Interviewer: The target is a bacterial stress-response A/B barrel domain-containing protein: MIKHIVMWKLKDEAEGNSKAENAKIIKNSLEDLKEKINEIVHLEVGIDVNKSEQAYDVVLYSTFNSLEDLDSYQKNPDHVKAGYFVKKVASSRVVVDYEV

The starting antibody Fv, with heavy (HC) and light (LC) chains each numbered sequentially, is: VH: DVQLQESGPSLVKPSQTLSLTCSVTGDSLKYGQWSWIRKFPGNRLEYMGYVYLNLFAIYNPSLKSRISITRDTSKNQYYLDLNSVTTEDTATYYCANDRTGYWGQGTLVTVSA VL: DIVLTQSPATLSVTPGNSVSLSCRASQSISHYLHWYQQKSHESPRLLIKYASKRASGIPSRFRGRGRGTRFRLSINSVETEDFGMYFCQQSYTDISTFGGGTKLEIK

Predicted starting complex, target first:
Amino acid sequence: MIKHIVMWKLKDEAEGNSKAENAKIIKNSLEDLKEKINEIVHLEVGIDVNKSEQAYDVVLYSTFNSLEDLDSYQKNPDHVKAGYFVKKVASSRVVVDYEV
Amino acid sequence: DVQLQESGPSLVKPSQTLSLTCSVTGDSLKYGQWSWIRKFPGNRLEYMGYVYLNLFAIYNPSLKSRISITRDTSKNQYYLDLNSVTTEDTATYYCANDRTGYWGQGTLVTVSA
Amino acid sequence: DIVLTQSPATLSVTPGNSVSLSCRASQSISHYLHWYQQKSHESPRLLIKYASKRASGIPSRFRGRGRGTRFRLSINSVETEDFGMYFCQQSYTDISTFGGGTKLEIK
């Protein structure tokens, strides 16, 4: 199984919304994919609460059966649509994909 | 706990613009897809289009330049404008949320001289 | 456009019996098929989403199955409240299409 973990820093304001509002929109949009995309074994989106100096703002924590399924997920039109919003409001992105 | 309600005129004359309002309670228009769907006499359903988040709207090609779907997030309302109506636009109009599958009650609009 | 063909057009059943309704797509739509019930003077009620997932509050006697081009809605032990119209919707494309409906009526 593959864990797909992504973290974003968000712009302070984007698309007419605050960082906090955009974090909620990302969470809603990505968690909605669970019902739409069969390749997703697990998916949750977390919003940072501690706000430490090195903190990112939003995390995606997800599980796929294989790298092939992860690739299919990333190319899925519903994922691409949600990713379009994320791209407009995020300032930084890091990712780790690891086997379990 | 999400509720959608359509409002607007029940009678519109040919060549006029049909304008409807969907009022939403219990959820924010900032989340998901918000659509307009109509049901013709004889029970045929047509998906008219949707708005996605604060970003864009997508329209059924069959309606092309006649349709506009807009929103006002401060009122938590979204709108349908259908230009240059004919008697073939007589239908029950529904607003709907695709995430929850909730539809409004529907409003019958008759296009008649 | 993706055409959804529902059959039969009308299905007569005695309460307590079970039925199966068909929806066929003109091309593969994967699992992006949803089922609705609509009774007279009511708004549509979502029953099944994504081929097989019951919507919140839907009784377990409603079950969906299928993938690709062939989909079925089963109603085990039909109750008197189940009579009405049933239609399928595909969400594979940005602009959805709907089936023509199946009327479930008392025999």

Designer: All structures and binding outcomes here are computed, not measured.

Interviewer: Are HC Y31L, Y52R and R99K together expected to enhance or reduce affinity?

Designer: To reduce it greatly. In the parent, HC Y31 rests against target K24, I25 and N28, HC Y52 against target K81, and HC R99 forms a salt bridge with target D32. The variant has no reliable pose, and the substitutions' effects cannot be separated.

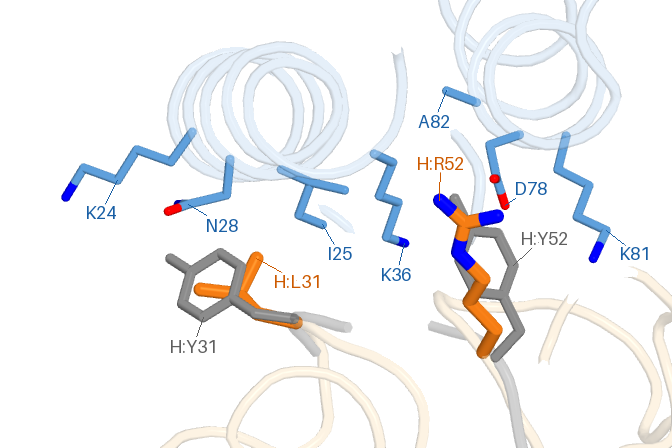
HC Y31L and Y52R near target K24, I25, N28 and K81, with old side chains gray, new ones orange and target residues blue. In every panel, a dashed line is a polar contact in that particular model; the text follows the consensus of the predictions, so the two can differ.

Interviewer: What is the expected effect of HC Y52R alone?

Designer: Much weaker predicted binding, again without a dependable pose. An aromatic ring can lie along target K81's hydrocarbon stem, whereas arginine probably fits poorly and brings like charges together.

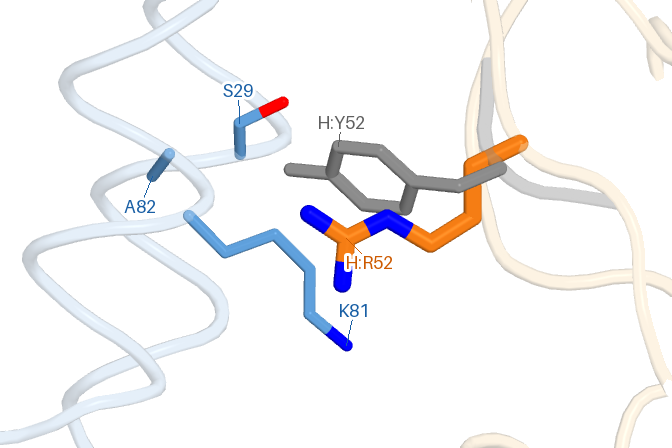
HC Y52R, laid onto the parent's pose, with target S29, K81 and A82.

Interviewer: Does HC Y52E with LC K53N weaken the interaction?

Designer: Yes, severely in the prediction. The design gives up the ring against target K81 and the lysine that hydrogen-bonds to target E35's backbone. No trustworthy pose emerges, so I cannot tell which matters more.

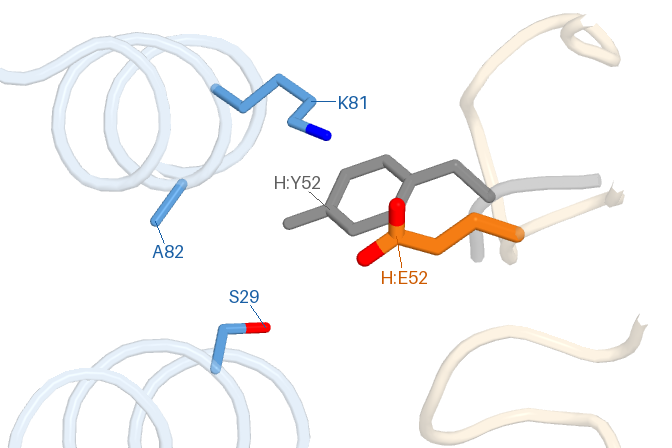
HC Y52E with target S29, K81 and A82.

Interviewer: Is LC Y32R a downgrade from the parent?

Designer: No, a predicted upgrade, and it becomes the parent. Tyrosine hydrogen-bonds to target N76 and the K36 backbone. Arginine gives up those bonds but still lies against K36 and forms a salt bridge with target D78, the likely source of the gain. LC S30 also gains a hydrogen bond to target N38, and LC H31 shifts its backbone partner from target K36 to E35.

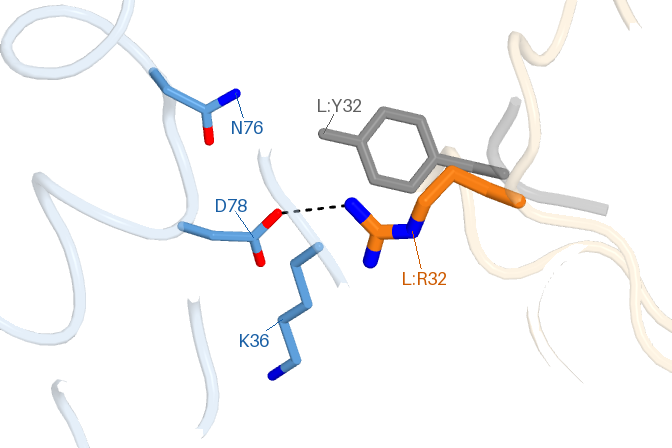
LC Y32R with target K36, N76 and D78.

Interviewer: Should HC R99T raise or lower affinity?

Designer: Neither is expected, so the parent stays. The salt bridge from this CDR-H3 position to target D32 disappears, and threonine only grazes that residue. The charge pair apparently contributes little overall.

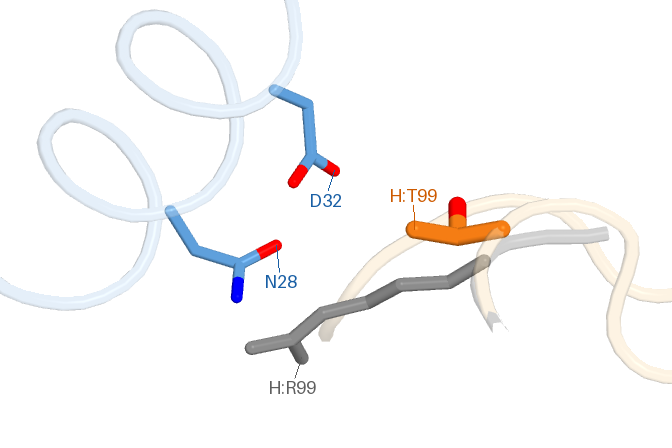
HC R99T with target N28 and D32.

Interviewer: Briefly, what do HC L53N and LC R32F do to binding?

Designer: They are expected to diminish it sharply. HC L53 sits against target I25 and F85, a hydrophobic patch ill suited to asparagine, and phenylalanine cannot replace LC R32's salt bridge to target D78. Either could be responsible, and the pose is too uncertain to say.

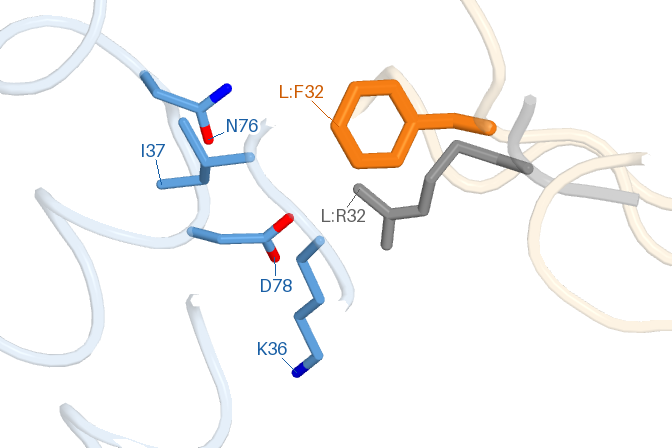
LC R32F with target K36, N76 and D78.

Interviewer: Does LC H31Y loosen the interaction?

Designer: Yes, it is predicted to weaken it. Histidine touches target K36 and hydrogen-bonds to target N38 and the E35 backbone. Tyrosine engages only N38, packing there and bonding to its backbone. LC K53 gains a bond to that residue, but LC S30 loses its own, and LC R32 stops packing against target K36. The larger ring seems to unsettle CDR-L1.

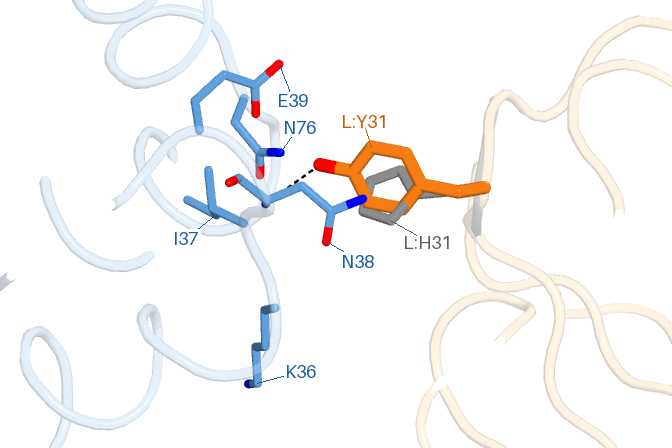
LC H31Y with target K36, I37 and N38, the old binder laid onto the new pose.

Interviewer: Would HC Y31F, N54A and F56I be a step down?

Designer: No, a predicted step up, and all three carry forward. HC F31 keeps tyrosine's contacts with target K24, I25 and N28, so the hydroxyl looks dispensable. HC A54 gives up a faint contact with target E15. HC I56 retains target Y84 but leaves K81, which HC Y50 now lies against, while HC L53 reaches target S29. CDR-H2 may settle better, though no single substitution can take the credit.

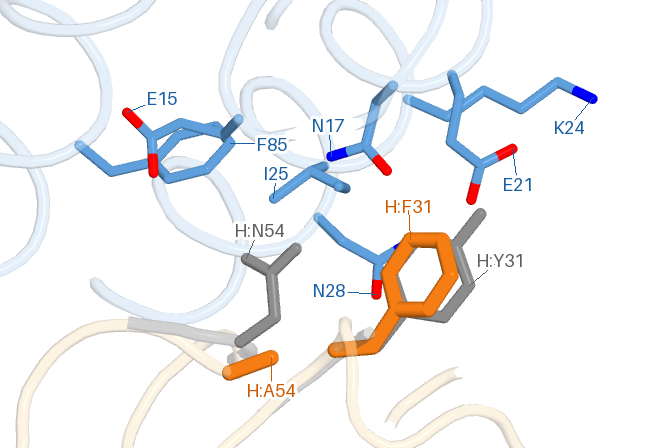
HC Y31F and N54A with target E15, K24, I25 and N28.

Interviewer: Are HC I58S and R99N expected to enhance or reduce affinity?

Designer: To enhance it, making this the parent. HC N99 replaces the salt bridge to target D32 with a hydrogen bond, and HC I56 now touches target K81. HC position 58 has no lasting target contact before or after, so any effect there is presumably indirect. The contacts don't show which substitution helps.

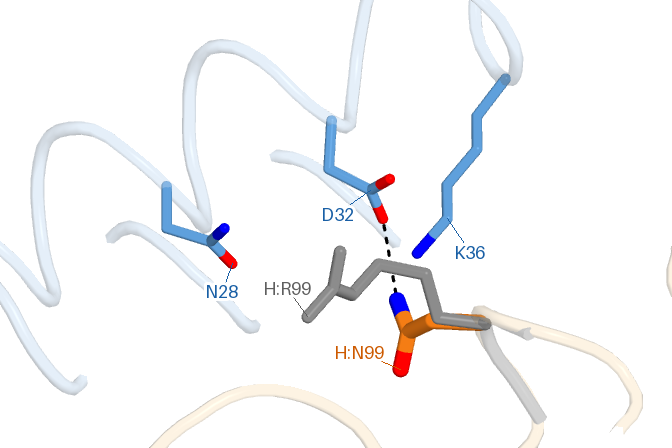
HC R99N with target N28, D32 and K36.

Interviewer: What is the expected effect of HC Y52D with LC K49N?

Designer: A large predicted loss of binding. HC Y52 covers target K81 and A82, and framework residue LC K49 forms a salt bridge with target E35. No credible pose remains. Designs with either charge at HC 52 fare badly, suggesting that the ring's packing matters, although both acidic versions come with another substitution.

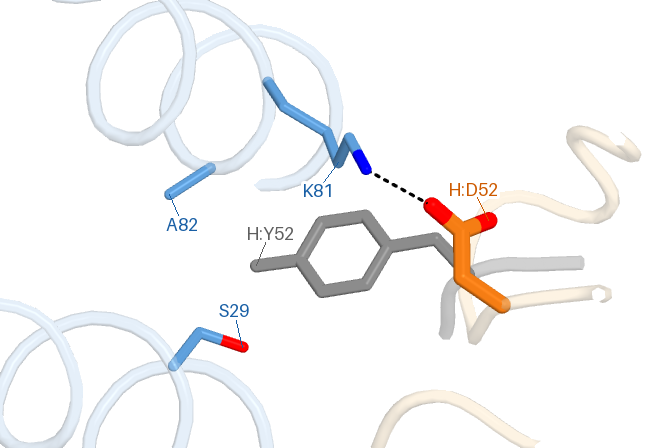
HC Y52D with target S29, K81 and A82.

Interviewer: Do HC F31Y and N99S weaken the interaction?

Designer: No, predicted binding is essentially unaffected, and the parent stands. Either ring fits against target K24, I25 and N28. Serine loses the hydrogen bond to target D32, and HC L55 slips off target K88, with little net consequence.

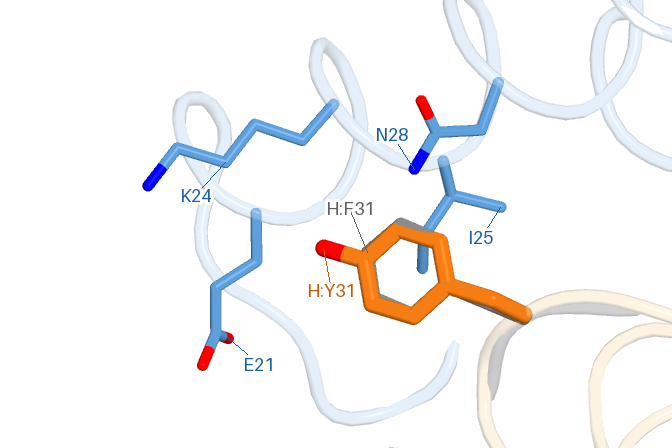
HC F31Y with target E21, K24, I25 and N28.

Interviewer: Should HC L55I count as a downgrade?

Designer: No, a lateral move in the prediction, and it isn't kept. Isoleucine holds on to target Y84 and F85 while trading K88 for E15. That aromatic patch appears to accept either branched hydrophobic side chain.

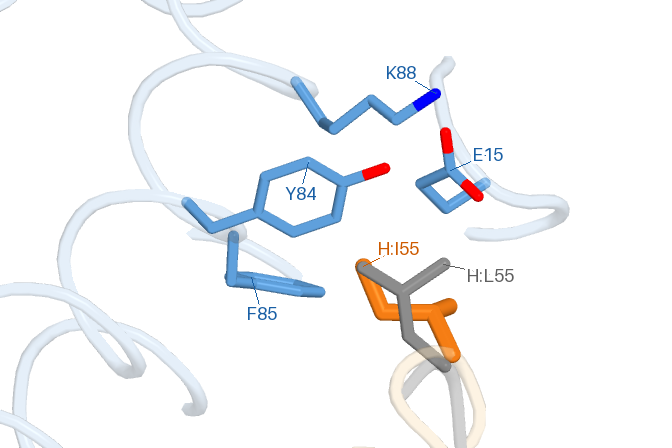
HC L55I with target E15, Y84, F85 and K88.

Interviewer: Which way do HC K30T, F31S and I56R move affinity?

Designer: Far down, by prediction. HC T30 loses lysine's salt bridge to target E21 and hydrogen bond to target N17. HC S31 only brushes target N28, too small to cover what the ring does, and HC R56 leaves target K81 and Y84. Contacts also fall away at HC Y50, LC S30 and LC K53, so the damage may be cumulative.

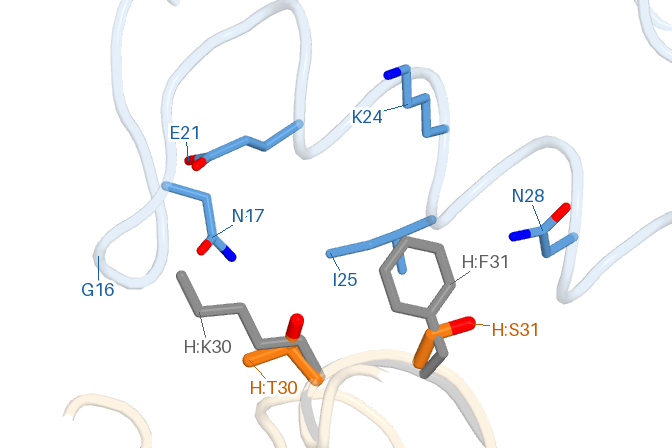
HC K30T and F31S with target N17, E21, K24, I25 and N28.

Interviewer: In short, how do HC I56P and LC K53D affect binding?

Designer: They are expected to diminish it greatly. Proline loses target K81 and Y84 and may distort CDR-H2: HC A54 gains contacts, but HC Y52, L53 and L55 each lose some. LC K53's salt bridge to target E35 also goes, and aspartate would tend to repel that glutamate.

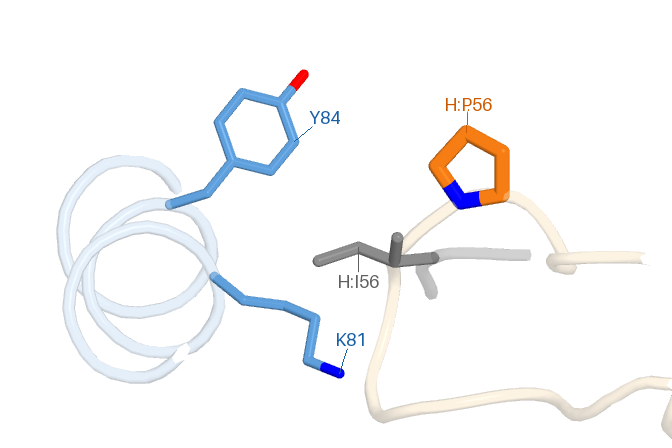
HC I56P with target K81 and Y84.

Interviewer: Does HC K30R with LC R32Y weaken the interaction?

Designer: Yes, markedly in the model. HC R30 keeps the hydrogen bond to target N17 and touches I25, but misses the E21 salt bridge despite its charge. LC Y32 exchanges the salt bridge to target D78 for a hydrogen bond to N76, and its CDR-L1 neighbours revert to their starting contacts. That reverses an earlier gain, though the HC substitution may also cost something.

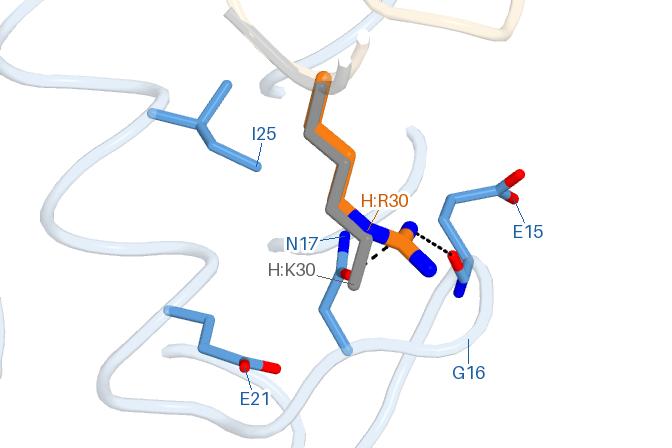
HC K30R with target N17, E21 and I25.

Interviewer: Is HC F31W with LC R32Y and D94F a downgrade?

Designer: Yes, a large predicted one. Tryptophan may crowd target K24, I25 and N28, while the LC substitutions remove the side chains that form salt bridges with target D78 and K81. With no convincing pose, these remain inferences.

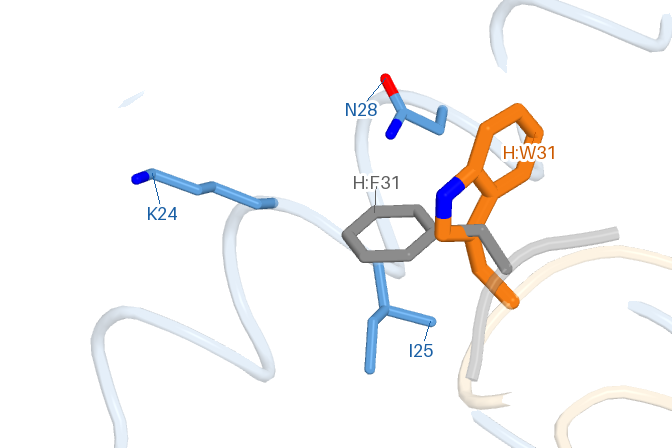
HC F31W with target K24, I25 and N28.

Interviewer: Which design comes out best overall?

Designer: The one carrying LC Y32R and HC Y31F, N54A, F56I, I58S and R99N, predicted to bind far better than the start: VH: DVQLQESGPSLVKPSQTLSLTCSVTGDSLKFGQWSWIRKFPGNRLEYMGYVYLALIASYNPSLKSRISITRDTSKNQYYLDLNSVTTEDTATYYCANDNTGYWGQGTLVTVSA VL: DIVLTQSPATLSVTPGNSVSLSCRASQSISHRLHWYQQKSHESPRLLIKYASKRASGIPSRFRGRGRGTRFRLSINSVETEDFGMYFCQQSYTDISTFGGGTKLEIK

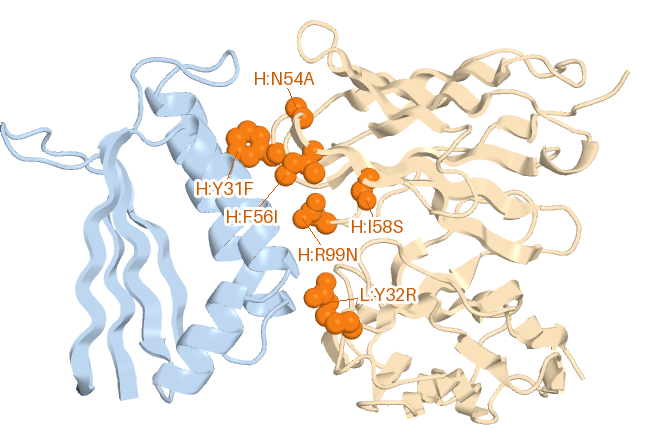
The final complex, with the target pale blue, the binder pale orange and side chains that differ from the start as orange spheres.

Interviewer: What does this target want from a binder?

Designer: The predictions favor aromatic and hydrophobic packing on its helices: phenylalanine or tyrosine at HC 31 against target K24, I25 and N28, tyrosine at HC 52 against target K81 and A82, and branched hydrophobic residues at HC 53, 55 and 56 around target I25, Y84 and F85.

They also favor well-placed charges, most clearly LC R32 opposite target D78. The best design pairs HC K30 with target E21, LC K49 and K53 with target E35, and LC D94 with target K81, which HC Q33 and Y50 also hydrogen-bond, though none of these is tested alone. Histidine suits LC 31 better than tyrosine, while HC 99 tolerates small polar residues.

They argue against charge at HC 52 and, less certainly because those substitutions come in combination, against removing the LC salt bridges, serine or tryptophan at HC 31, asparagine at HC 53, and proline or arginine at HC 56.